Engineer: The target is 2-iminobutanoate/2-iminopropanoate deaminase from Micrococcales: MPRKDVNLTPPTESQLYSDAVVANGMVFTTGQMPLDSNWDLIATDFDAQARFVFERLATLLTASGSSPSDVIRLTIYLSDIDNTAALVPQRRAFLGAARPASVIVQTGNFGTPGMFLEVEAIATLTAQL

The starting minibinder is: MPVFDLNDDDDRDELRRALDRWLEETRERIARDGVKPWVVAYNEDLGEGVEVPVDPDGRPDDVLRSIREAAARARREVGASSDRVRLILPGA

Backbone model:
């Protein structure tokens, strides 16, 4: 299958990445962050940030021809690993019955103050026909 | 997650109904999180989309018109060779 770049907004000329890349029947997303188009934090509260990030990830997967149920690898970056338990409701809601190979990594502070998490995924394309 | 072809009359009717339900759920999310909703009008052939901010207090017909206008503008800007644009409702 030919390579396809997926962007939820038109990329700038200086941008060195796509939101996702589709190749070989798989989808590879960039990290989804709780930031608006001005790179400002959308909320100060962990649960709100997590809901936003997983919603955005689901939207990107859908645009790429995939879905949360097709995720095979989920990588979660946390500024504070002690938030792992607080993440469970949003992970459960996002994954439904899917159980991807998953890892949680503590990063320390992100570049944006107050940012708690970033999430990336690898998924298969949704079966068709 | 529902995907709609904005050039198909039946899909536009289904979108209006889906948008009404989605706006109701989105108002609850806004009250909880304070984050304004958006939708994505995505051109599958070009691999590019447009995020369209949505007024959660707007009527579904006004919101649909705004989405269609944004999608038509994006089609003109990125090339008119594809008529197919999908609409993605985050969190639906």
């Amino acid at each position: 299958m030919p390579r396809k770049d997926v962007n939820l907004t038109p990329p700038t000329e200086s941008q060195l990445y796509s939101d996702a890349v589709v190749a070989n029947g798989m989808v590879f997303t960039t990290g989804q962050m709780p930031l608006d188009s001005n790179w400002d934090l959308i909320a100060t509260d962990f649960d709100a940030q997590a809901r936003f990030v997983f919603e955005r990830l689901a939207t990107l997967l859908t645009a790429s021809g995939s879905s949360p149920s097709d995720v095979i690898r989920l990588t979660i970056y946390l500024s504070d690993i002690d938030n792992t338990a607080a993440l469970v409701p949003q992970r459960r809601a996002f994954l439904g019955a899917a159980r991807p190979a998953s890892v949680i990594v503590q990063t320390g502070n992100f570049g944006t103050p107050g940012m708690f998490l970033e999430v990336e995924a690898i998924a298969t394309l949704t079966a068709q026909l | 997650m529902p995907v709609f072809d904005l050039n198909d009359d039946d899909d536009r009717d289904e979108l209006r109904r889906a948008l009404d339900r989605w706006l109701e759920e989105t108002r609850e999310r806004i009250a909880r999180d304070g984050v304004k909703p958006w939708v994505v009008a995505y051109n599958e052939d070009l691999g590019e989309g447009v995020e369209v901010p949505v007024d959660p207090d707007g009527r579904p017909d006004d919101v649909l018109r705004s989405i269609r206008e944004a999608a038509a503008r994006a089609r003109r800007e990125v090339g008119a060779s594809s008529d197919r644009v999908r609409l993605i409702l985050p969190g639906a």

Analyst: Every structure and effect on binding here comes from computation, not experiment.

Engineer: Tell me whether changing the binder's strands with Tyr42 to His, Glu48 to Thr and Arg86 to Tyr affects binding.

Analyst: The starting binder has no reliable placement, so its contacts are unknown. Predicted binding doesn't appear to change. The variant is equally unsettled, and the starting design stays the parent.

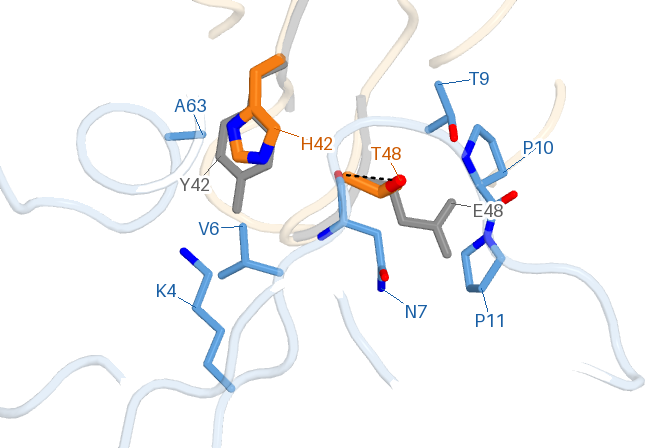
Binder Glu48 to Thr and Tyr42 to His, with old side chains gray, new ones orange and target residues, including Val6, Asn7 and Ala63, blue. These views use one predicted model apiece and draw its polar contacts as dashes; only those that persist from model to model count as bonds in the text.

Engineer: Would you expect Arg32 to Gln in the first helix, Glu51 to Trp in the third strand and Pro90 to His in a loop to destabilise the complex?

Analyst: Yes, it is likely destabilised. Neither version docks convincingly, so contacts cannot say why.

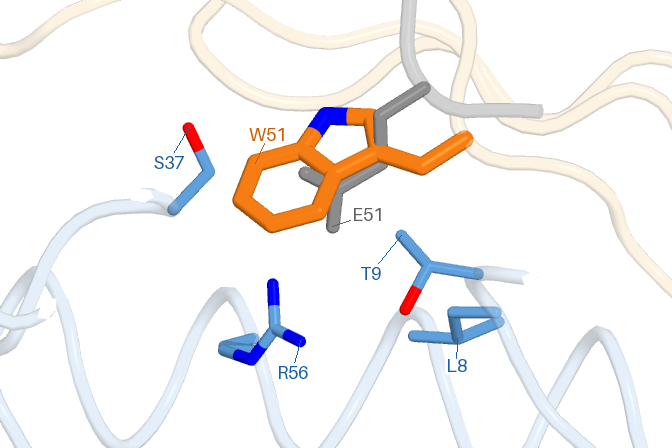
Binder Glu51 to Trp, with target Leu8, Thr9 and Arg56.

Engineer: Does binding get worse or better with Met1 to Glu at the binder's tip and Val50 to Ala in its third strand?

Analyst: Worse, the prediction suggests. Both remove hydrophobic bulk, but there is no dependable interface to interpret.

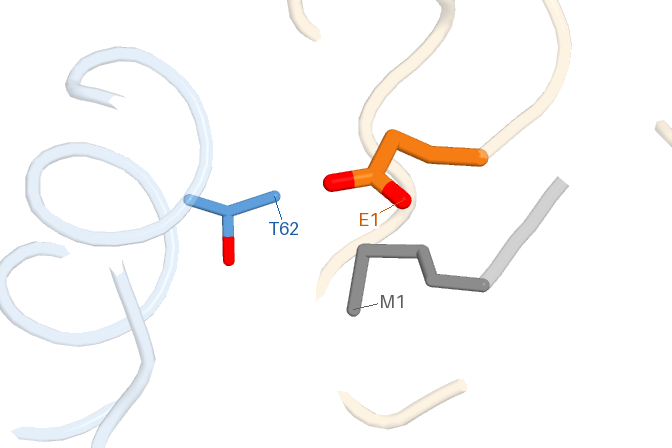
Binder Met1 to Glu, with target Thr62 and the parent overlaid on the new pose.

Engineer: Does Trp38 to Gln, in the binder's second strand, affect binding?

Analyst: It seems to: predicted binding weakens. Losing a broad aromatic surface may matter, though the placement remains uncertain.

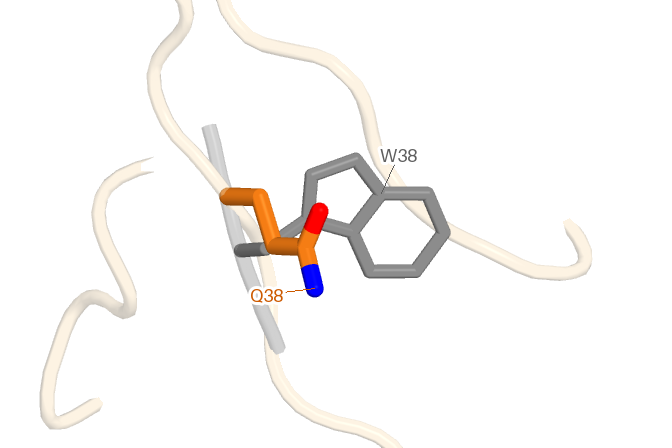
Binder Trp38 to Gln, with the parent overlaid on the new pose and no target residue nearby.

Engineer: Would Asp33 to Ile in the first helix, with Glu51 to Asp, destabilise the complex?

Analyst: Yes, that is the prediction. Docking is still unresolved, and so is the cause.

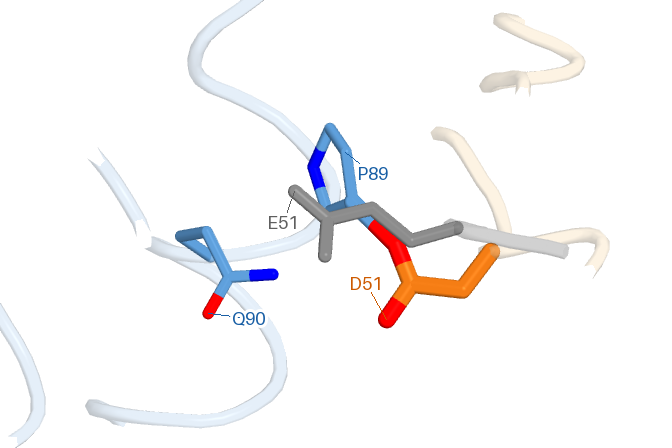
Binder Glu51 to Asp, with target Pro89 and Gln90 and the parent overlaid on the new pose.

Engineer: Is binding worse or better with loop replacement Glu44 to Met and strand replacements Glu48 to Tyr and Gly49 to Ala?

Analyst: Worse, as modelled. No trustworthy contacts emerge, and no single replacement can be blamed.

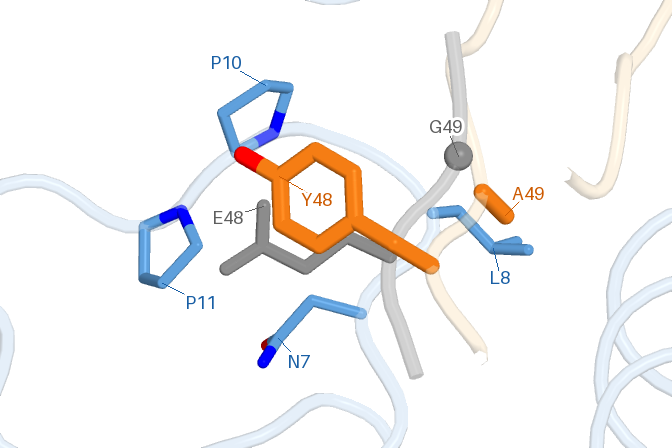
Binder Gly49 to Ala and Glu48 to Tyr, with target Asn7, Leu8 and Pro10.

Engineer: Tell me whether Asp8 to Ala, in a binder loop, affects binding.

Analyst: It seems to: predicted binding improves, and this becomes the parent. The binder now has a defined placement, yet Ala8 makes no lasting target contact, so the benefit may be indirect.

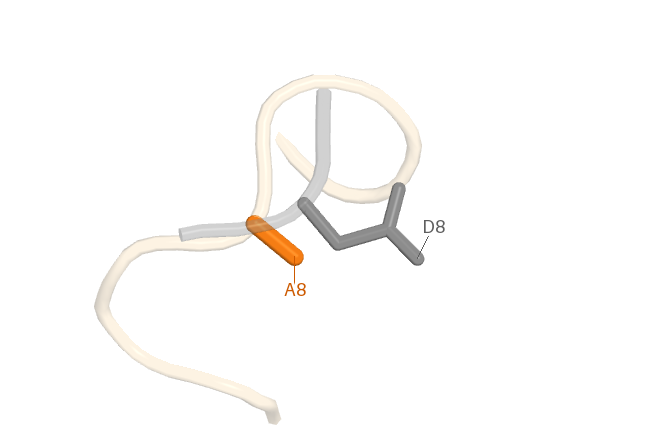
Binder Asp8 to Ala, with no target residue nearby.

Engineer: Would Asp33 to Ser, Leu46 to Tyr and Gly47 to Gln destabilise the complex?

Analyst: Binder Asp33 rests against target Ala48 and forms a salt bridge with Arg51. Loop residue Leu46 grazes target Lys4 and Asp5, while strand residue Gly47 shares a backbone hydrogen bond with target Asn7. The complex is likely much destabilised. Its defined placement disappears, perhaps because those anchors are disturbed.

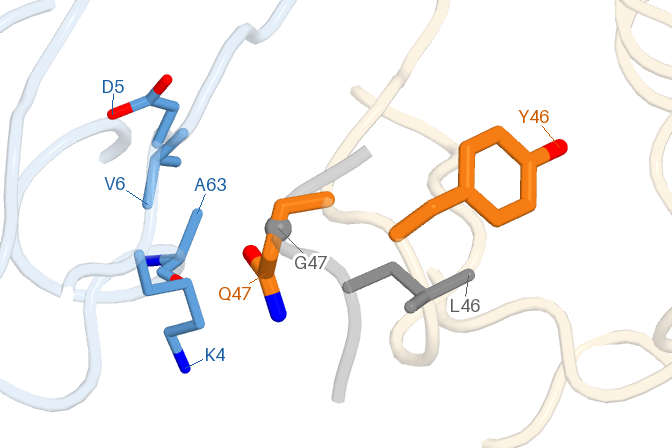
Binder Gly47 to Gln and Leu46 to Tyr, with target Lys4, Asp5 and Val6.

Engineer: Is binding worse or better with just Asp33 to Glu, at that salt bridge?

Analyst: Far worse, by prediction, and docking becomes uncertain again. The charge is preserved, so aspartate's shorter reach probably matters.

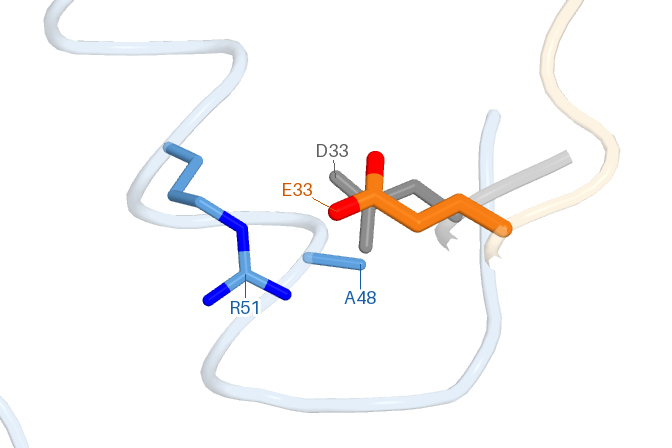
Binder Asp33 to Glu, overlaid on the parent's pose, with target Ala48 and Arg51.

Engineer: Do helix replacements Ile30 to Leu and Val78 to Gly, with loop replacement Val85 to Leu, affect binding?

Analyst: None of these positions steadily touches the target. Predicted binding improves, and all three carry forward. The new residues also stay off the interface, so contacts don't explain the gain.

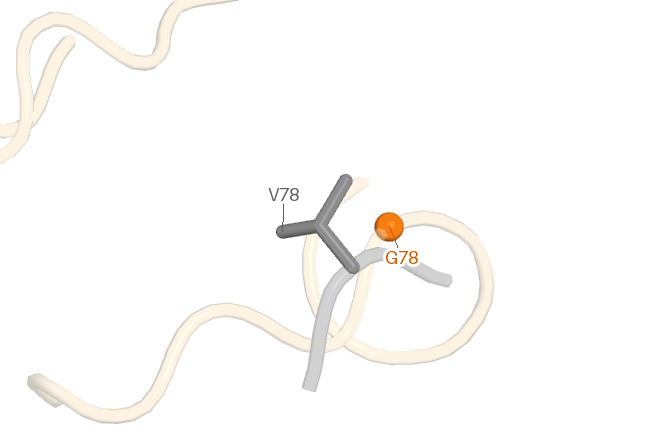
Binder Val78 to Gly, with no target residue nearby.

Engineer: Would binder Glu51 to Arg destabilise the complex?

Analyst: Glu51 shares a backbone hydrogen bond with target Leu8, lies against Leu8 and Thr9, and forms a salt bridge with Arg56. Stability likely stays about the same, so the parent stands. The arginine keeps the backbone bond and adds a hydrogen bond to Thr9. That may offset its like charge beside Arg56 and the loss of binder Val50's backbone bond to Leu8.

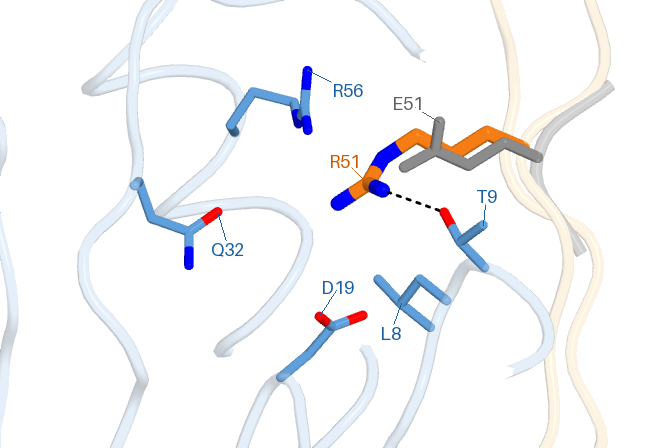
Binder Glu51 to Arg, with target Leu8, Thr9 and Arg56.

Engineer: Is binding worse or better with Gly34 to Val?

Analyst: This loop glycine brushes target Ile42. Predicted binding is far worse. Valine still brushes Ile42, but binder Arg32 loses contact with target Arg51, and binder Asp33 with target Ala48. The loop may need glycine's backbone freedom to position those neighbours.

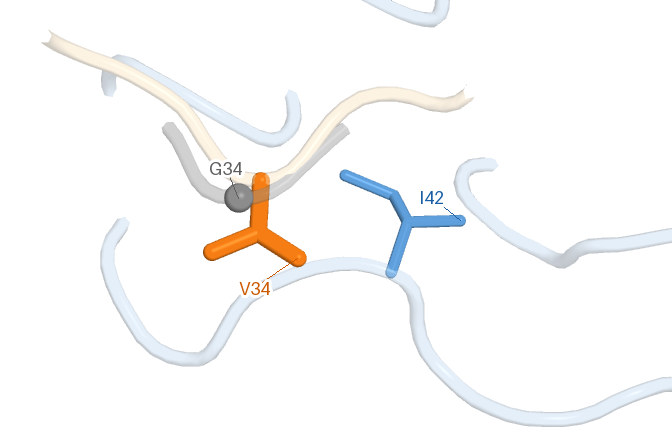
Binder Gly34 to Val, with target Ile42.

Engineer: Tell me whether the loop replacements Glu44 to Val and Gly58 to Ala affect binding.

Analyst: Glu44's backbone hydrogen-bonds to target Lys4, while Gly58 has no steady partner. Predicted binding weakens. Valine keeps the bond and alanine adds no contact, leaving the loss unexplained.

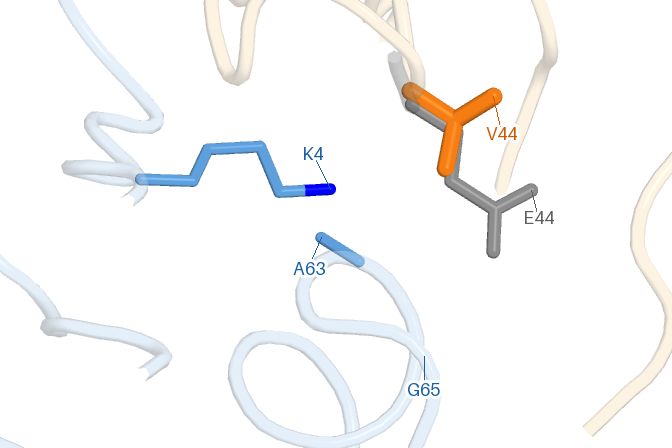
Binder Glu44 to Val, with target Lys4, Ala63 and Gly65.

Engineer: Would Met1 to Ala, Glu44 to Val and Ala70 to Ser destabilise the complex?

Analyst: Met1 lies against target Ala58 and Thr59, Glu44 bonds to target Lys4, and Ala70, in the second helix, is off the interface. Yes, it is likely destabilised. Ala1 only grazes target Thr62, although the Lys4 bond survives and binder Tyr42 gains a hydrogen bond to target Ala63's backbone. Lost methionine packing may contribute, but so may the other replacements.

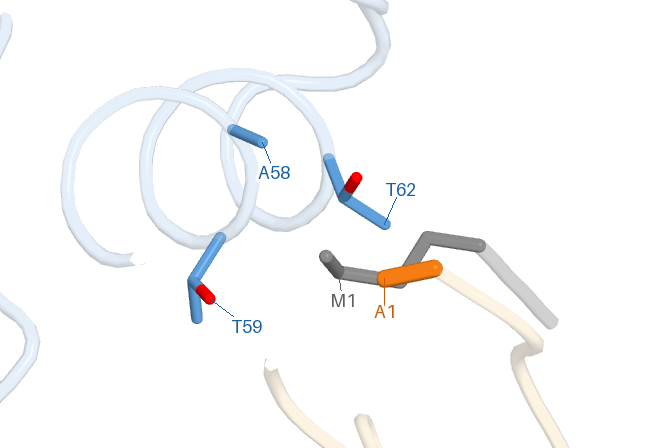
Binder Met1 to Ala, with target Ala58, Thr59 and Thr62.

Engineer: Is binding worse or better with Glu44 to Leu, Glu51 to Thr and Pro53 to Glu?

Analyst: The glutamates engage target Lys4, Leu8, Thr9 and Arg56, while strand residue Pro53 has no steady partner. Predicted binding is better, making this the parent. Leu44 keeps the Lys4 bond, and Glu53 stays unengaged. Thr51 retains the Leu8 backbone bond and hydrogen-bonds additionally to that backbone and to Arg56. Threonine favors strands and may suit this pairing, though its effect isn't isolated.

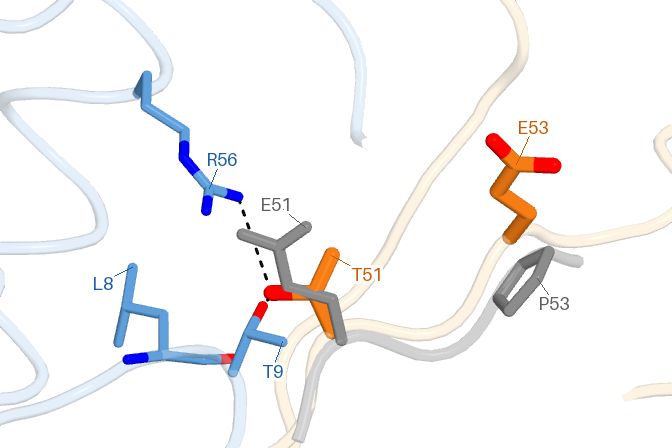
Binder Glu51 to Thr and Pro53 to Glu, with target Leu8, Thr9 and Arg56.

Engineer: Do Thr26 to Ala, in the first helix, and Gly58 to Ala affect binding?

Analyst: Neither position steadily contacts the target. Predicted binding improves, and both join the parent. The alanines add no contacts, and binder Thr51 loses its bond to target Arg56. Alanine's preference for helices might help at position 26, but the interface offers no explanation.

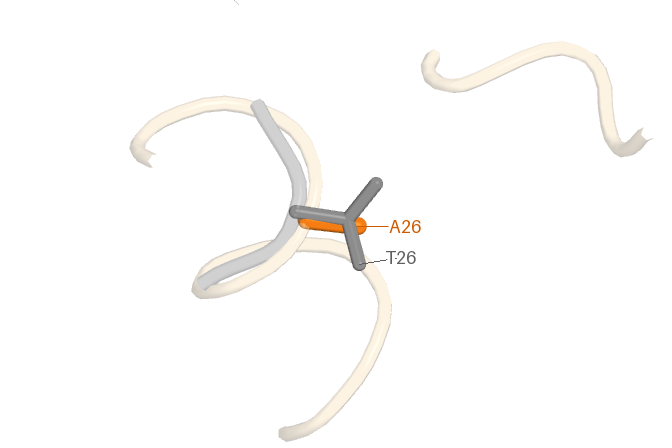
Binder Thr26 to Ala, with no target residue nearby.

Engineer: Would Gly49 to Ala alone destabilise the complex?

Analyst: Gly49 pairs backbone to backbone with target Asn7. Yes, the complex is likely destabilised. Alanine keeps that bond and meets target Leu8, but binder Trp38 loses target Phe52. Even a methyl group may shift the neighbouring packing.

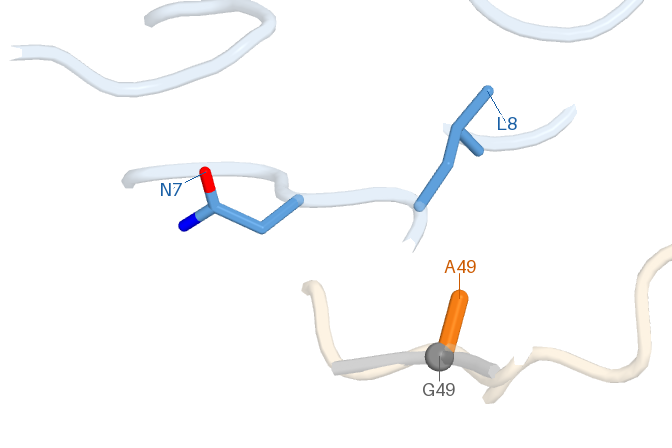
Binder Gly49 to Ala, with target Asn7 and Leu8.

Engineer: Is binding worse or better with Met1 to Ile, Arg29 to Lys and Val40 to Ile?

Analyst: Met1 covers target Ala58 and Thr59, helix residue Arg29 skims target Glu55, and strand residue Val40 sits against target Leu8 and Thr59. Predicted binding is far worse. Lys29 gains a salt bridge to Glu55, but binder Gly91 loses its backbone bond there, and neither isoleucine contacts Thr59. Those losses may outweigh the new charge pair.

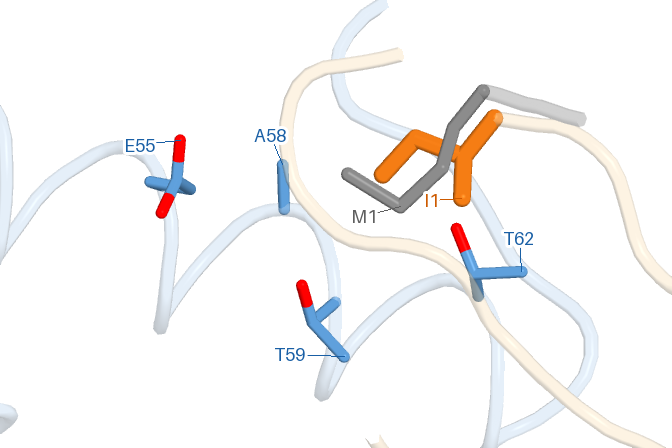
Binder Met1 to Ile, with target Glu55, Ala58, Thr59 and Thr62.

Engineer: Tell me whether Gly49 to His, at the position paired with target Asn7, affects binding.

Analyst: It seems to: predicted binding weakens sharply. Histidine contacts target Val6, Leu8 and Ala63, hydrogen-bonding to Ala63's backbone, and binder Arg29 gains a salt bridge to target Glu55. However, the Asn7 bond disappears, binder Trp38 loses target Phe52 and Glu55, and binder Val40 loses target Thr59. As with alanine, added bulk probably displaces existing packing.

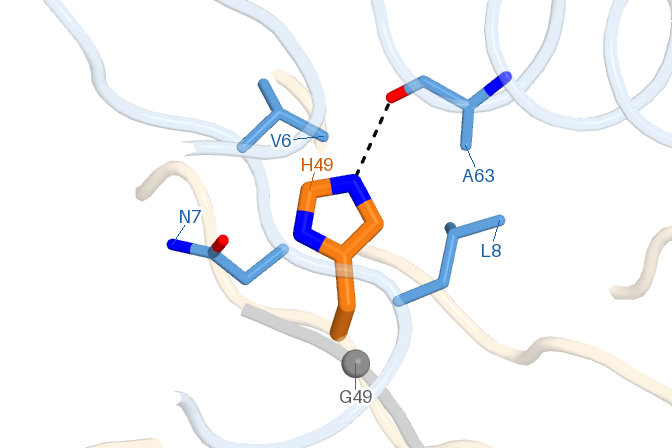
Binder Gly49 to His, with target Val6, Asn7, Leu8 and Ala63.

Engineer: Which design is best overall?

Analyst: The one carrying Asp8 to Ala, Thr26 to Ala, Ile30 to Leu, Glu44 to Leu, Glu51 to Thr, Pro53 to Glu, Gly58 to Ala, Val78 to Gly and Val85 to Leu. It is predicted to bind far better than the start, with a confidently modelled interface: MPVFDLNADDDRDELRRALDRWLEEARERLARDGVKPWVVAYNLDLGEGVTVEVDPDARPDDVLRSIREAAARARREGGASSDRLRLILPGA

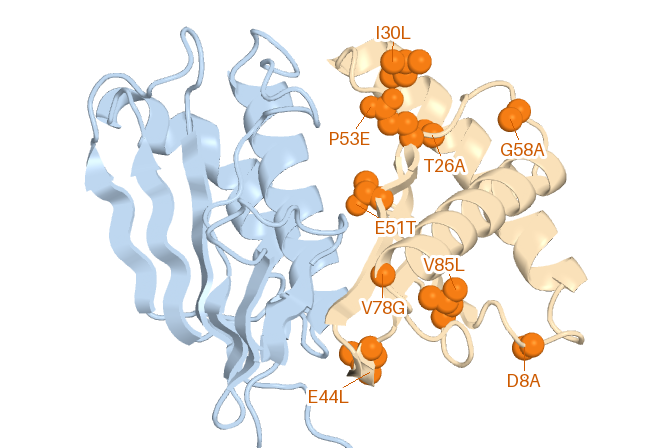
The final complex, with the target pale blue, the binder pale orange and side chains that differ from the start as orange spheres.

Engineer: What does this target want from a binder?

Analyst: The predictions favor a strand pairing with target Asn7 and Leu8 through binder Gly47, Gly49 and Thr51, plus a backbone bond from Leu44 to target Lys4. Position 49 does best as glycine, while position 51 needs no salt bridge.

Alongside, they favor hydrophobic packing. The binder's aromatic Trp38 spans target Phe52, Glu55, Arg56 and Thr59, with binder Met1, Val40 and Ile88 also gathered around Thr59. Binder Val35 meets target Ile42 and Phe52, and the short, acidic Asp33 pairs with target Arg51.

They argue against enlarging binder Gly34 or Gly49, lengthening Asp33, or trading established packing for new contacts. Positions outside the interface are worth varying too, since several predicted gains arise there.